Target, MCM3-like winged helix domain-containing protein: MDAPVPPSQDGQTDGQTEVSADRLKEFKSSLLEVFRSAHAQSVGMNSLMESVNKDRDAPFTLTEVRAALARMQDDNQIMVADDIIFLI

Starting antibody Fv, numbered sequentially along each chain: VH: QVQLVQSGAEVKKPGASVKVSCKASGYTFTDGLISWVRQAPGQGIEWMGWILPKSGRTNYAQKVQGRVTMTTDRSTSTAYMDLRSLRSDDTAVYYCARNLVDVPPGSTPEELEVVWGQGTTVTVSS VL: DVVMTQSPLSLPVTLGQPASISCRSSQSLLLSFGINALNWFQQRPGQSPRRLIYKASNRASGVPDRFSGSGSGTDFTLKISRVEAEDVGFYYCMQELGLTRTFGGGTKVEIK

In silico complex, binder last:
Amino acid sequence: MDAPVPPSQDGQTDGQTEVSADRLKEFKSSLLEVFRSAHAQSVGMNSLMESVNKDRDAPFTLTEVRAALARMQDDNQIMVADDIIFLI
Amino acid sequence: QVQLVQSGAEVKKPGASVKVSCKASGYTFTDGLISWVRQAPGQGIEWMGWILPKSGRTNYAQKVQGRVTMTTDRSTSTAYMDLRSLRSDDTAVYYCARNLVDVPPGSTPEELEVVWGQGTTVTVSS
Amino acid sequence: DVVMTQSPLSLPVTLGQPASISCRSSQSLLLSFGINALNWFQQRPGQSPRRLIYKASNRASGVPDRFSGSGSGTDFTLKISRVEAEDVGFYYCMQELGLTRTFGGGTKVEIK
């Protein structure tokens, strides 16, 4: 596991802002490849973290990934249940 | 070897309930979503719903919503489907099936496939 | 609910000849990222179903290459390039859009 993500110091004001727009775009591109290789239309959080961070110089933190997934869920691209990400 | 073994055949009268079991082995029970389907004699396959074993979260087909309860027992790696207020048109072979939703590292292509139980015949007659 | 319509309902074929089964959905099966949420299953007499195709065109493990799937959105096709005696049985498409599932009505493949 990479170094832990520092806790947010600003708290939540308007939503999931703990991932930059550039990181979000990068994450979505990586997530596409995960779903293209999956037999199902879902992936678990552990498998997702391993896959998106493979060979990456600046690995995504769990905080970044959860923020990205929350944003994508708000945009109706995915649904998260029990740390399983369902493509919708 | 992944295996789903279902309980034996049942004969019921209209208005009764039936509870079919599906015992899983050969994989980590919480890595797989359990679906239930049924197939009436001479008919196609009808999806009834699924359950996530970890939380017990379910999603039921509209046609059986309100009459079905799906549960799991993680200590025995067993899924259950309870169908209440039985009618003659509930006569069918009931199957459980497992889809991996969290793929273990090193899984073979065969291990990723849908695994089906052997089926449980439920007959509802007066 | 998503309605899945298969045709034909009965498909008599000659051994060694091609067979084609159509499946149409009442709404697009394109998920996010452009992935088609369409599966094909085979059910041989007296057996549990077996998945043949996932994501509209990918063969499942152990499925012979005479089976192929194609299509996108609302229209999908399963083809058997050269029908063999072991291919007798029922074939079902199944949508996997979001969190629900719906099977097509099935196609009975039989040797004439």

Every structure and binding outcome here is a computational prediction, not a laboratory measurement.

## Mutant 1

Q: VH R57, in CDR-H2, rests against target A81. What does VH R57K do?

A: Predicted binding is about the same, and the starting design remains the running best. Lysine also reaches target A81, which suggests that this contact does not need arginine's guanidinium group.

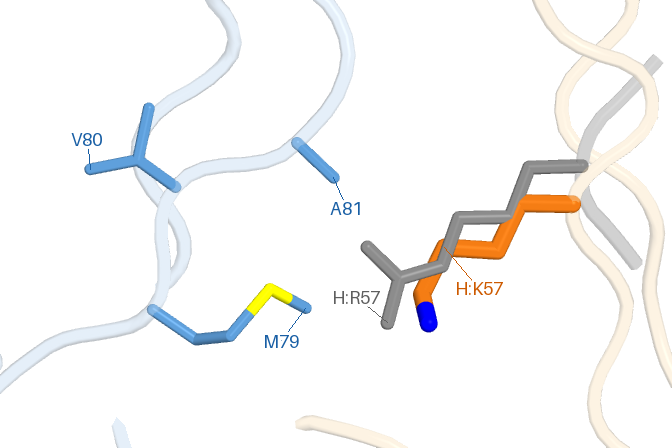
VH R57K near target M79, V80 and A81, with the old side chain gray, the new one orange and target residues blue. Dashes in these pictures mark polar contacts in a single prediction; only those that persist from model to model count as bonds in the text.

## Mutant 2

Q: VH L112, in CDR-H3, lies against target H39. How does VH L112R fare?

A: It is predicted to be harmless, but brings no gain and is not kept. Arginine still meets target H39, probably through its long aliphatic stem. VH E113 loses its hydrogen bond to that histidine, and the backbone bonding of VH V101 moves from target G44 to S42 and V43.

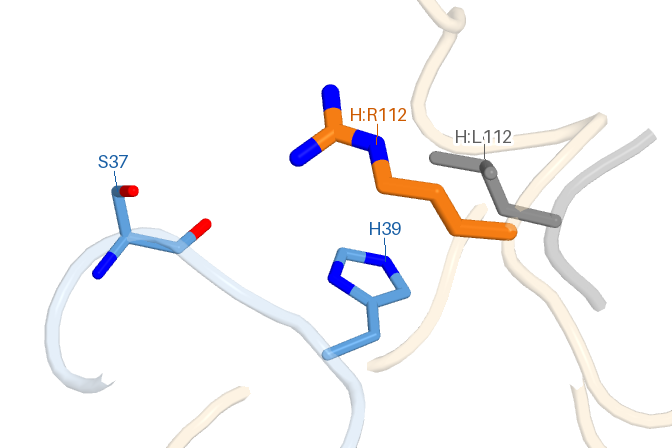
VH R112 replaces leucine beside target S37 and H39.

## Mutant 3

Q: What if VH R57Y puts an aromatic ring where arginine touches target A81?

A: Predicted binding hardly changes, so arginine stays. Tyrosine keeps the contact with target A81 and also reaches M79, with no evident benefit.

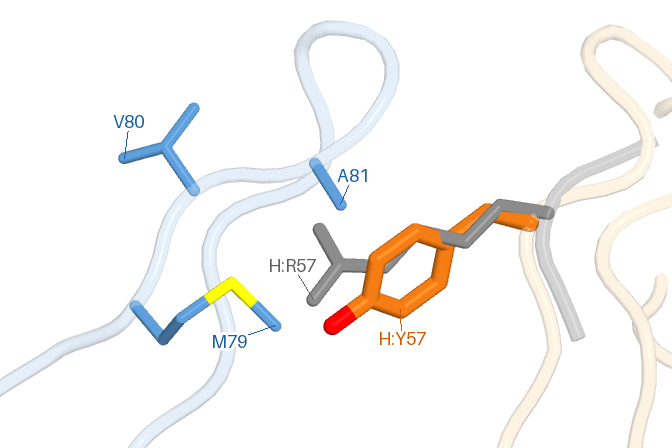
VH R57Y with target M79, V80 and A81.

## Mutant 4

Q: VL E96, in CDR-L3, sits against target Q41. What follows from VL E96A?

A: The mutation is predicted to improve binding, and this mutant becomes the running best. The alanine's backbone forms a hydrogen bond with target Q41. Removing glutamate may spare the cost of partly burying a charge.

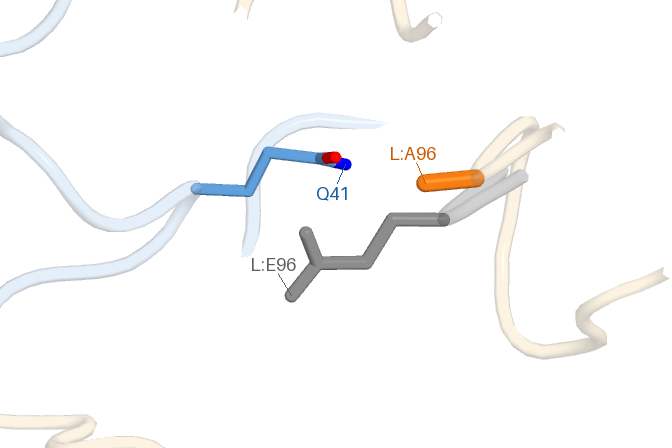
VL E96A next to target Q41.

## Mutant 5

Q: VH D31, in CDR-H1, has no lasting contact with the target. What is the effect of VH D31K?

A: Predicted binding is much weaker, and the mutation is dropped. The antibody can no longer be placed on the target with confidence. Direct contacts do not explain this, though reversing a charge could disturb the loop or longer-range electrostatics.

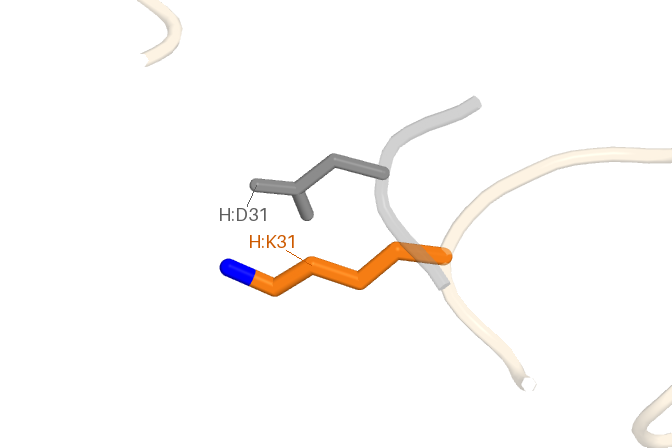
VH D31K, with no target residue near enough to show.

## Mutant 6

Q: VH P109, in CDR-H3, only grazes target H39. What happens with VH P109S?

A: It is predicted to impair binding severely, so proline stays. Serine makes no stable target contact, and the antibody shifts: VH V101 leaves target I84, while VH D102 loses target G44 and its hydrogen bond to S47. Proline's ring probably shapes the loop that presents these residues.

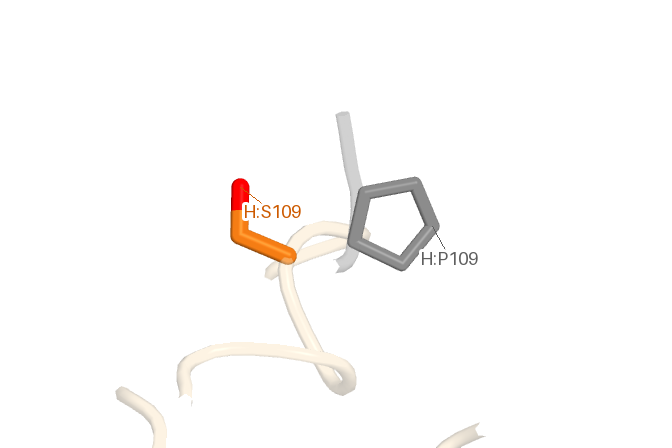
VH P109S, with the earlier binder overlaid on the new pose and no target residue in range.

## Mutant 7

Q: VL G98, in CDR-L3, brushes target I88. How does VL G98N compare with the running best?

A: Predicted binding falls sharply, and the mutant is set aside. No reliable binding arrangement emerges. There may be no room for a side chain, or the loop may need backbone angles that glycine adopts most easily.

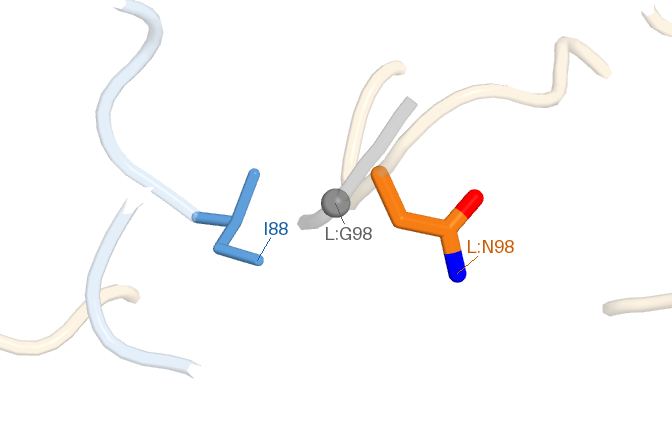
VL G98N beside target I88.

## Mutant 8

Q: Framework residue VL Y54 leans on target H39. What does VL Y54D change?

A: The predicted effect is neutral, and tyrosine is retained. Aspartate touches target H39 and hydrogen-bonds to it, perhaps making up for the missing ring. Nearby, VL F33 and VL K55 gain contacts with target R36, while VL F33 loses target F35.

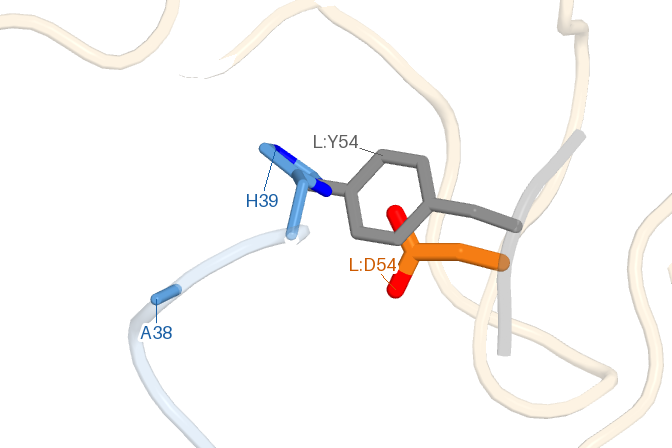
VL Y54D with target A38 and H39.

## Mutant 9

Q: VH V101, in CDR-H3, nestles against target I84 and F86, and its backbone hydrogen-bonds to target S42 and V43. What comes of VH V101F?

A: It is predicted to diminish binding and is not kept. Of those partners, phenylalanine retains only target F86. VH D102 also loses target G44 and S47, and VL K55 its bond to target R36, although VL L99 gains target I88. The bulkier ring likely pushes the loop off the target strand.

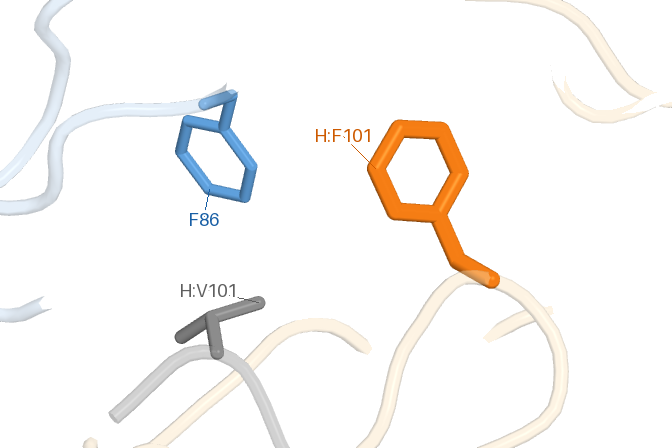
VH V101F near target F86, with the earlier binder overlaid on the new pose.

## Mutant 10

Q: VH S55, in CDR-H2, hydrogen-bonds to target D82 through both side chain and backbone. How does VH S55H fare?

A: This mutation is predicted to be very harmful, so serine stays. The modelled complex is too uncertain to assign contacts. A small hydroxyl probably suits the target's carboxylate at a distance where an imidazole ring cannot fit.

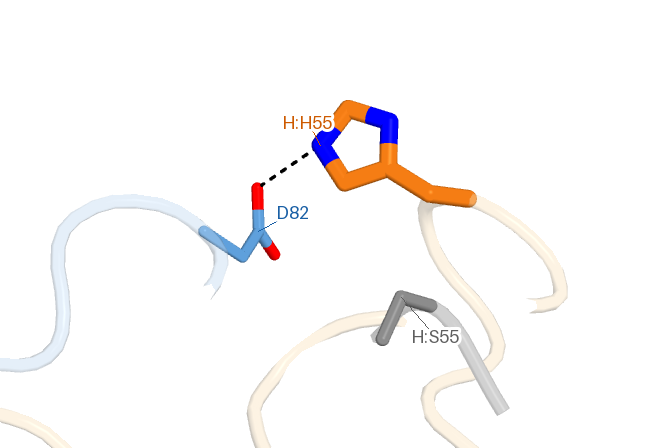
VH S55H next to target D82.

## Mutant 11

Q: VL K55, in CDR-L2, hydrogen-bonds to the backbone of target F35, R36 and A38. What does VL K55D do?

A: Predicted binding is weaker, and lysine is retained. Aspartate has no persistent target contact. VL I35 trades target F35 for L32, and VH L112 gains target A38. Lysine likely caps the carbonyl oxygens at the end of the target helix, which a short, negative side chain cannot do.

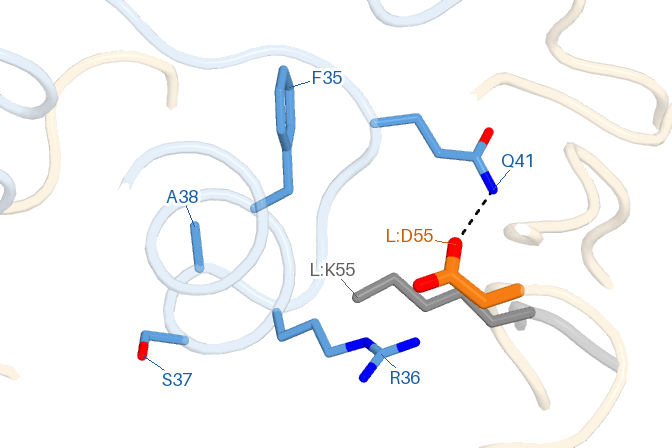
VL K55D with target F35, R36, S37, A38 and Q41.

## Mutant 12

Q: VH P109G replaces the CDR-H3 proline that lightly touches target H39. What is the result?

A: It is predicted to impair binding, though less than serine did, and is discarded. Glycine has no steady hold on the target. Both replacements remove the ring, which again points to a role in loop shape.

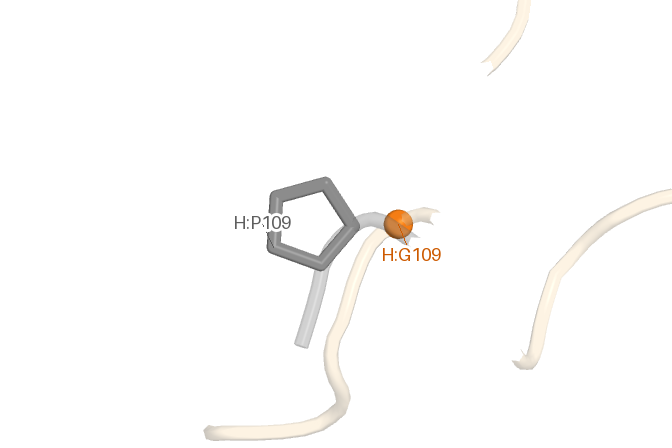
VH P109G, with no target residue close enough to draw.

## Mutant 13

Q: VL G98 makes only glancing contact with target I88. What about VL G98H?

A: Predicted binding is far weaker, and glycine stays. As with asparagine, the antibody finds no dependable placement. That two different side chains fare alike suggests a constraint of space or backbone geometry.

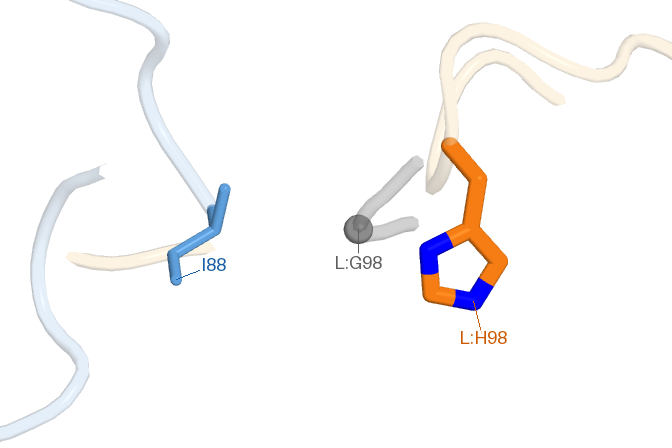
VL G98H beside target I88.

## Mutant 14

Q: VL L31, in CDR-L1, contacts target Q41, L87 and I88. What happens with VL L31A?

A: It is predicted to boost binding greatly, making VL E96A+L31A the running best. Alanine keeps target L87 and I88 but gives up Q41. VH L33 and VH W50 now meet target F86, and VH L52 reaches target I84. Hydrogen bonds from VH D102 to target S47 and from VL A96 to target Q41 are lost. The smaller side chain may let VH settle more closely onto the target's hydrophobic strand.

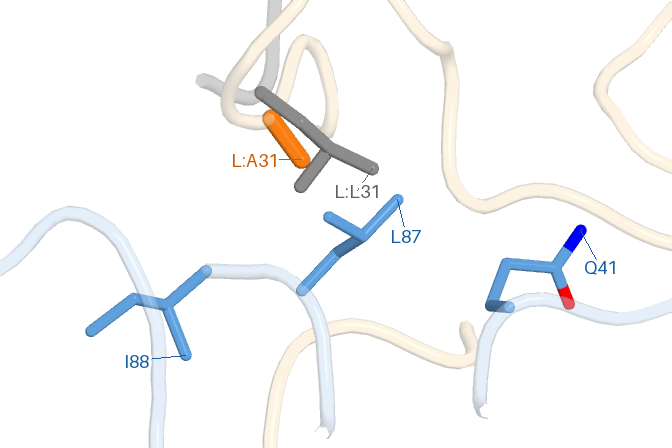
VL L31A with target Q41, L87 and I88.

## Mutant 15

Q: VL F33, in CDR-L1, sits among target L31, L32, F35 and L87. How does VL F33Q fare?

A: Predicted binding is much weaker, so the running best stands. No trustworthy model of the complex results. Polar glutamine is probably a poor substitute for an aromatic ring in this hydrophobic patch.

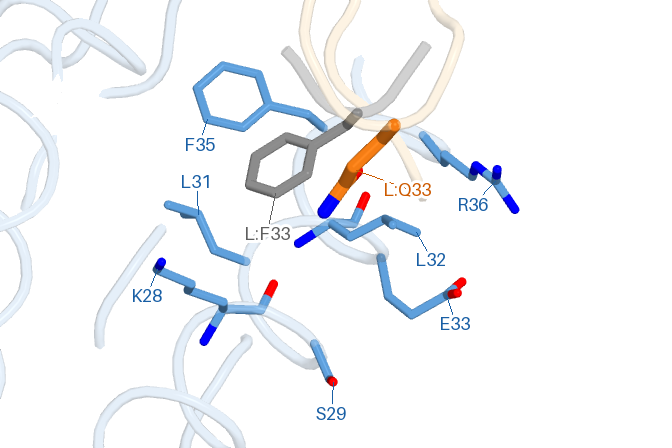
VL F33Q overlaid on the earlier design's pose, near target residues including L31, L32, F35 and R36.

## Mutant 16

Q: In the running best, VH R57 lies against target A81 and D82. What does VH R57A do?

A: The mutation is predicted to be harmful and is not kept. Alanine touches target D82 but not A81, and VH L52 takes over from VH S55 in packing against D82. Since lysine and tyrosine were tolerated earlier, reach seems to matter more than charge.

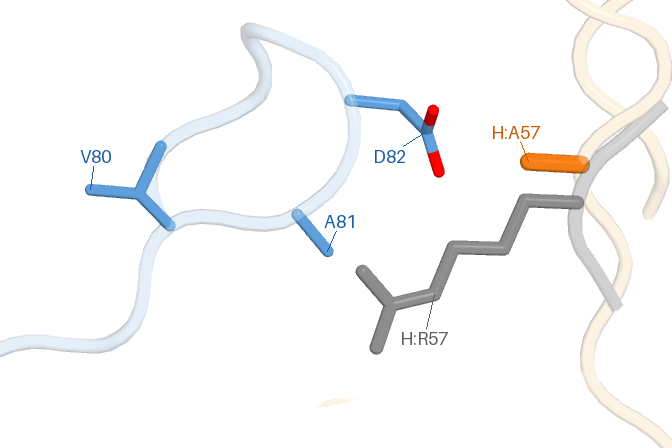
VH R57A with target V80, A81 and D82.

## Mutant 17

Q: VH L112 still rests on target H39. What follows from VH L112N?

A: It is predicted to diminish binding, so leucine stays. Asparagine does not maintain contact with the target, and VL N39 loses its hydrogen bond to target Q41. Leucine and arginine both offer a stretch of nonpolar carbon that asparagine lacks, which may explain the difference.

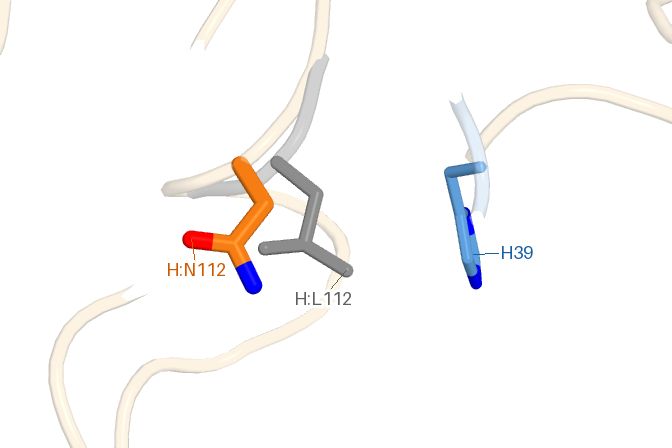
VH L112N next to target H39.

## The overall best

The best design is VL E96A+L31A, with predicted binding far stronger than at the start and a confidently modelled interface.

Its sequence: VH: QVQLVQSGAEVKKPGASVKVSCKASGYTFTDGLISWVRQAPGQGIEWMGWILPKSGRTNYAQKVQGRVTMTTDRSTSTAYMDLRSLRSDDTAVYYCARNLVDVPPGSTPEELEVVWGQGTTVTVSS VL: DVVMTQSPLSLPVTLGQPASISCRSSQSLLASFGINALNWFQQRPGQSPRRLIYKASNRASGVPDRFSGSGSGTDFTLKISRVEAEDVGFYYCMQALGLTRTFGGGTKVEIK

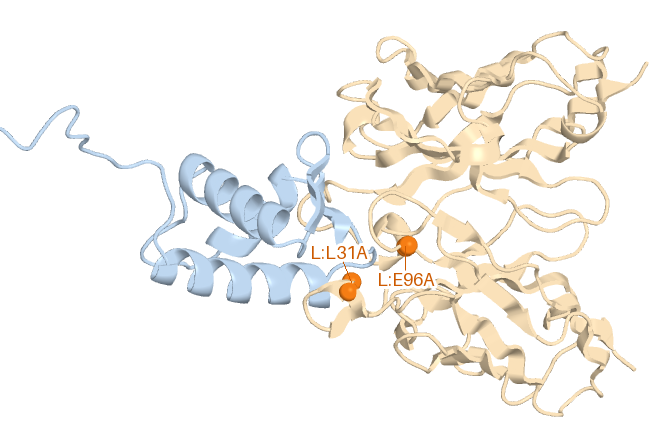
The final complex, with the target pale blue, the binder pale orange and the side chains of VL A31 and VL A96 as orange spheres.

## What this target wants

The predictions favor nonpolar cover for two target surfaces. Aromatic VL F33 fills the patch formed by target L31, L32, F35 and L87. Target I84 and F86 are covered by VH L33, W50, L52 and V101, together with VL L99. At VH 101, compact valine is preferred to phenylalanine, apparently because it preserves backbone pairing with the target.

Around these surfaces, the favored polar partners are a small hydroxyl at VH S55 for target D82 and a positive hydrogen-bond donor at VL K55 for the helix end. VH 57 and VH 112 appear to need side chains long enough to lie against target A81 and H39, respectively, while VL 54 accepts tyrosine or aspartate. Near target Q41, alanine is favored over the larger starting residues at VL 31 and VL 96.

The predictions argue against reversing the charge of VH D31 or VL K55, putting glutamine at VL F33, enlarging VH S55 or VL G98, and replacing VH P109. Even residues with little or no target contact can matter greatly to predicted binding.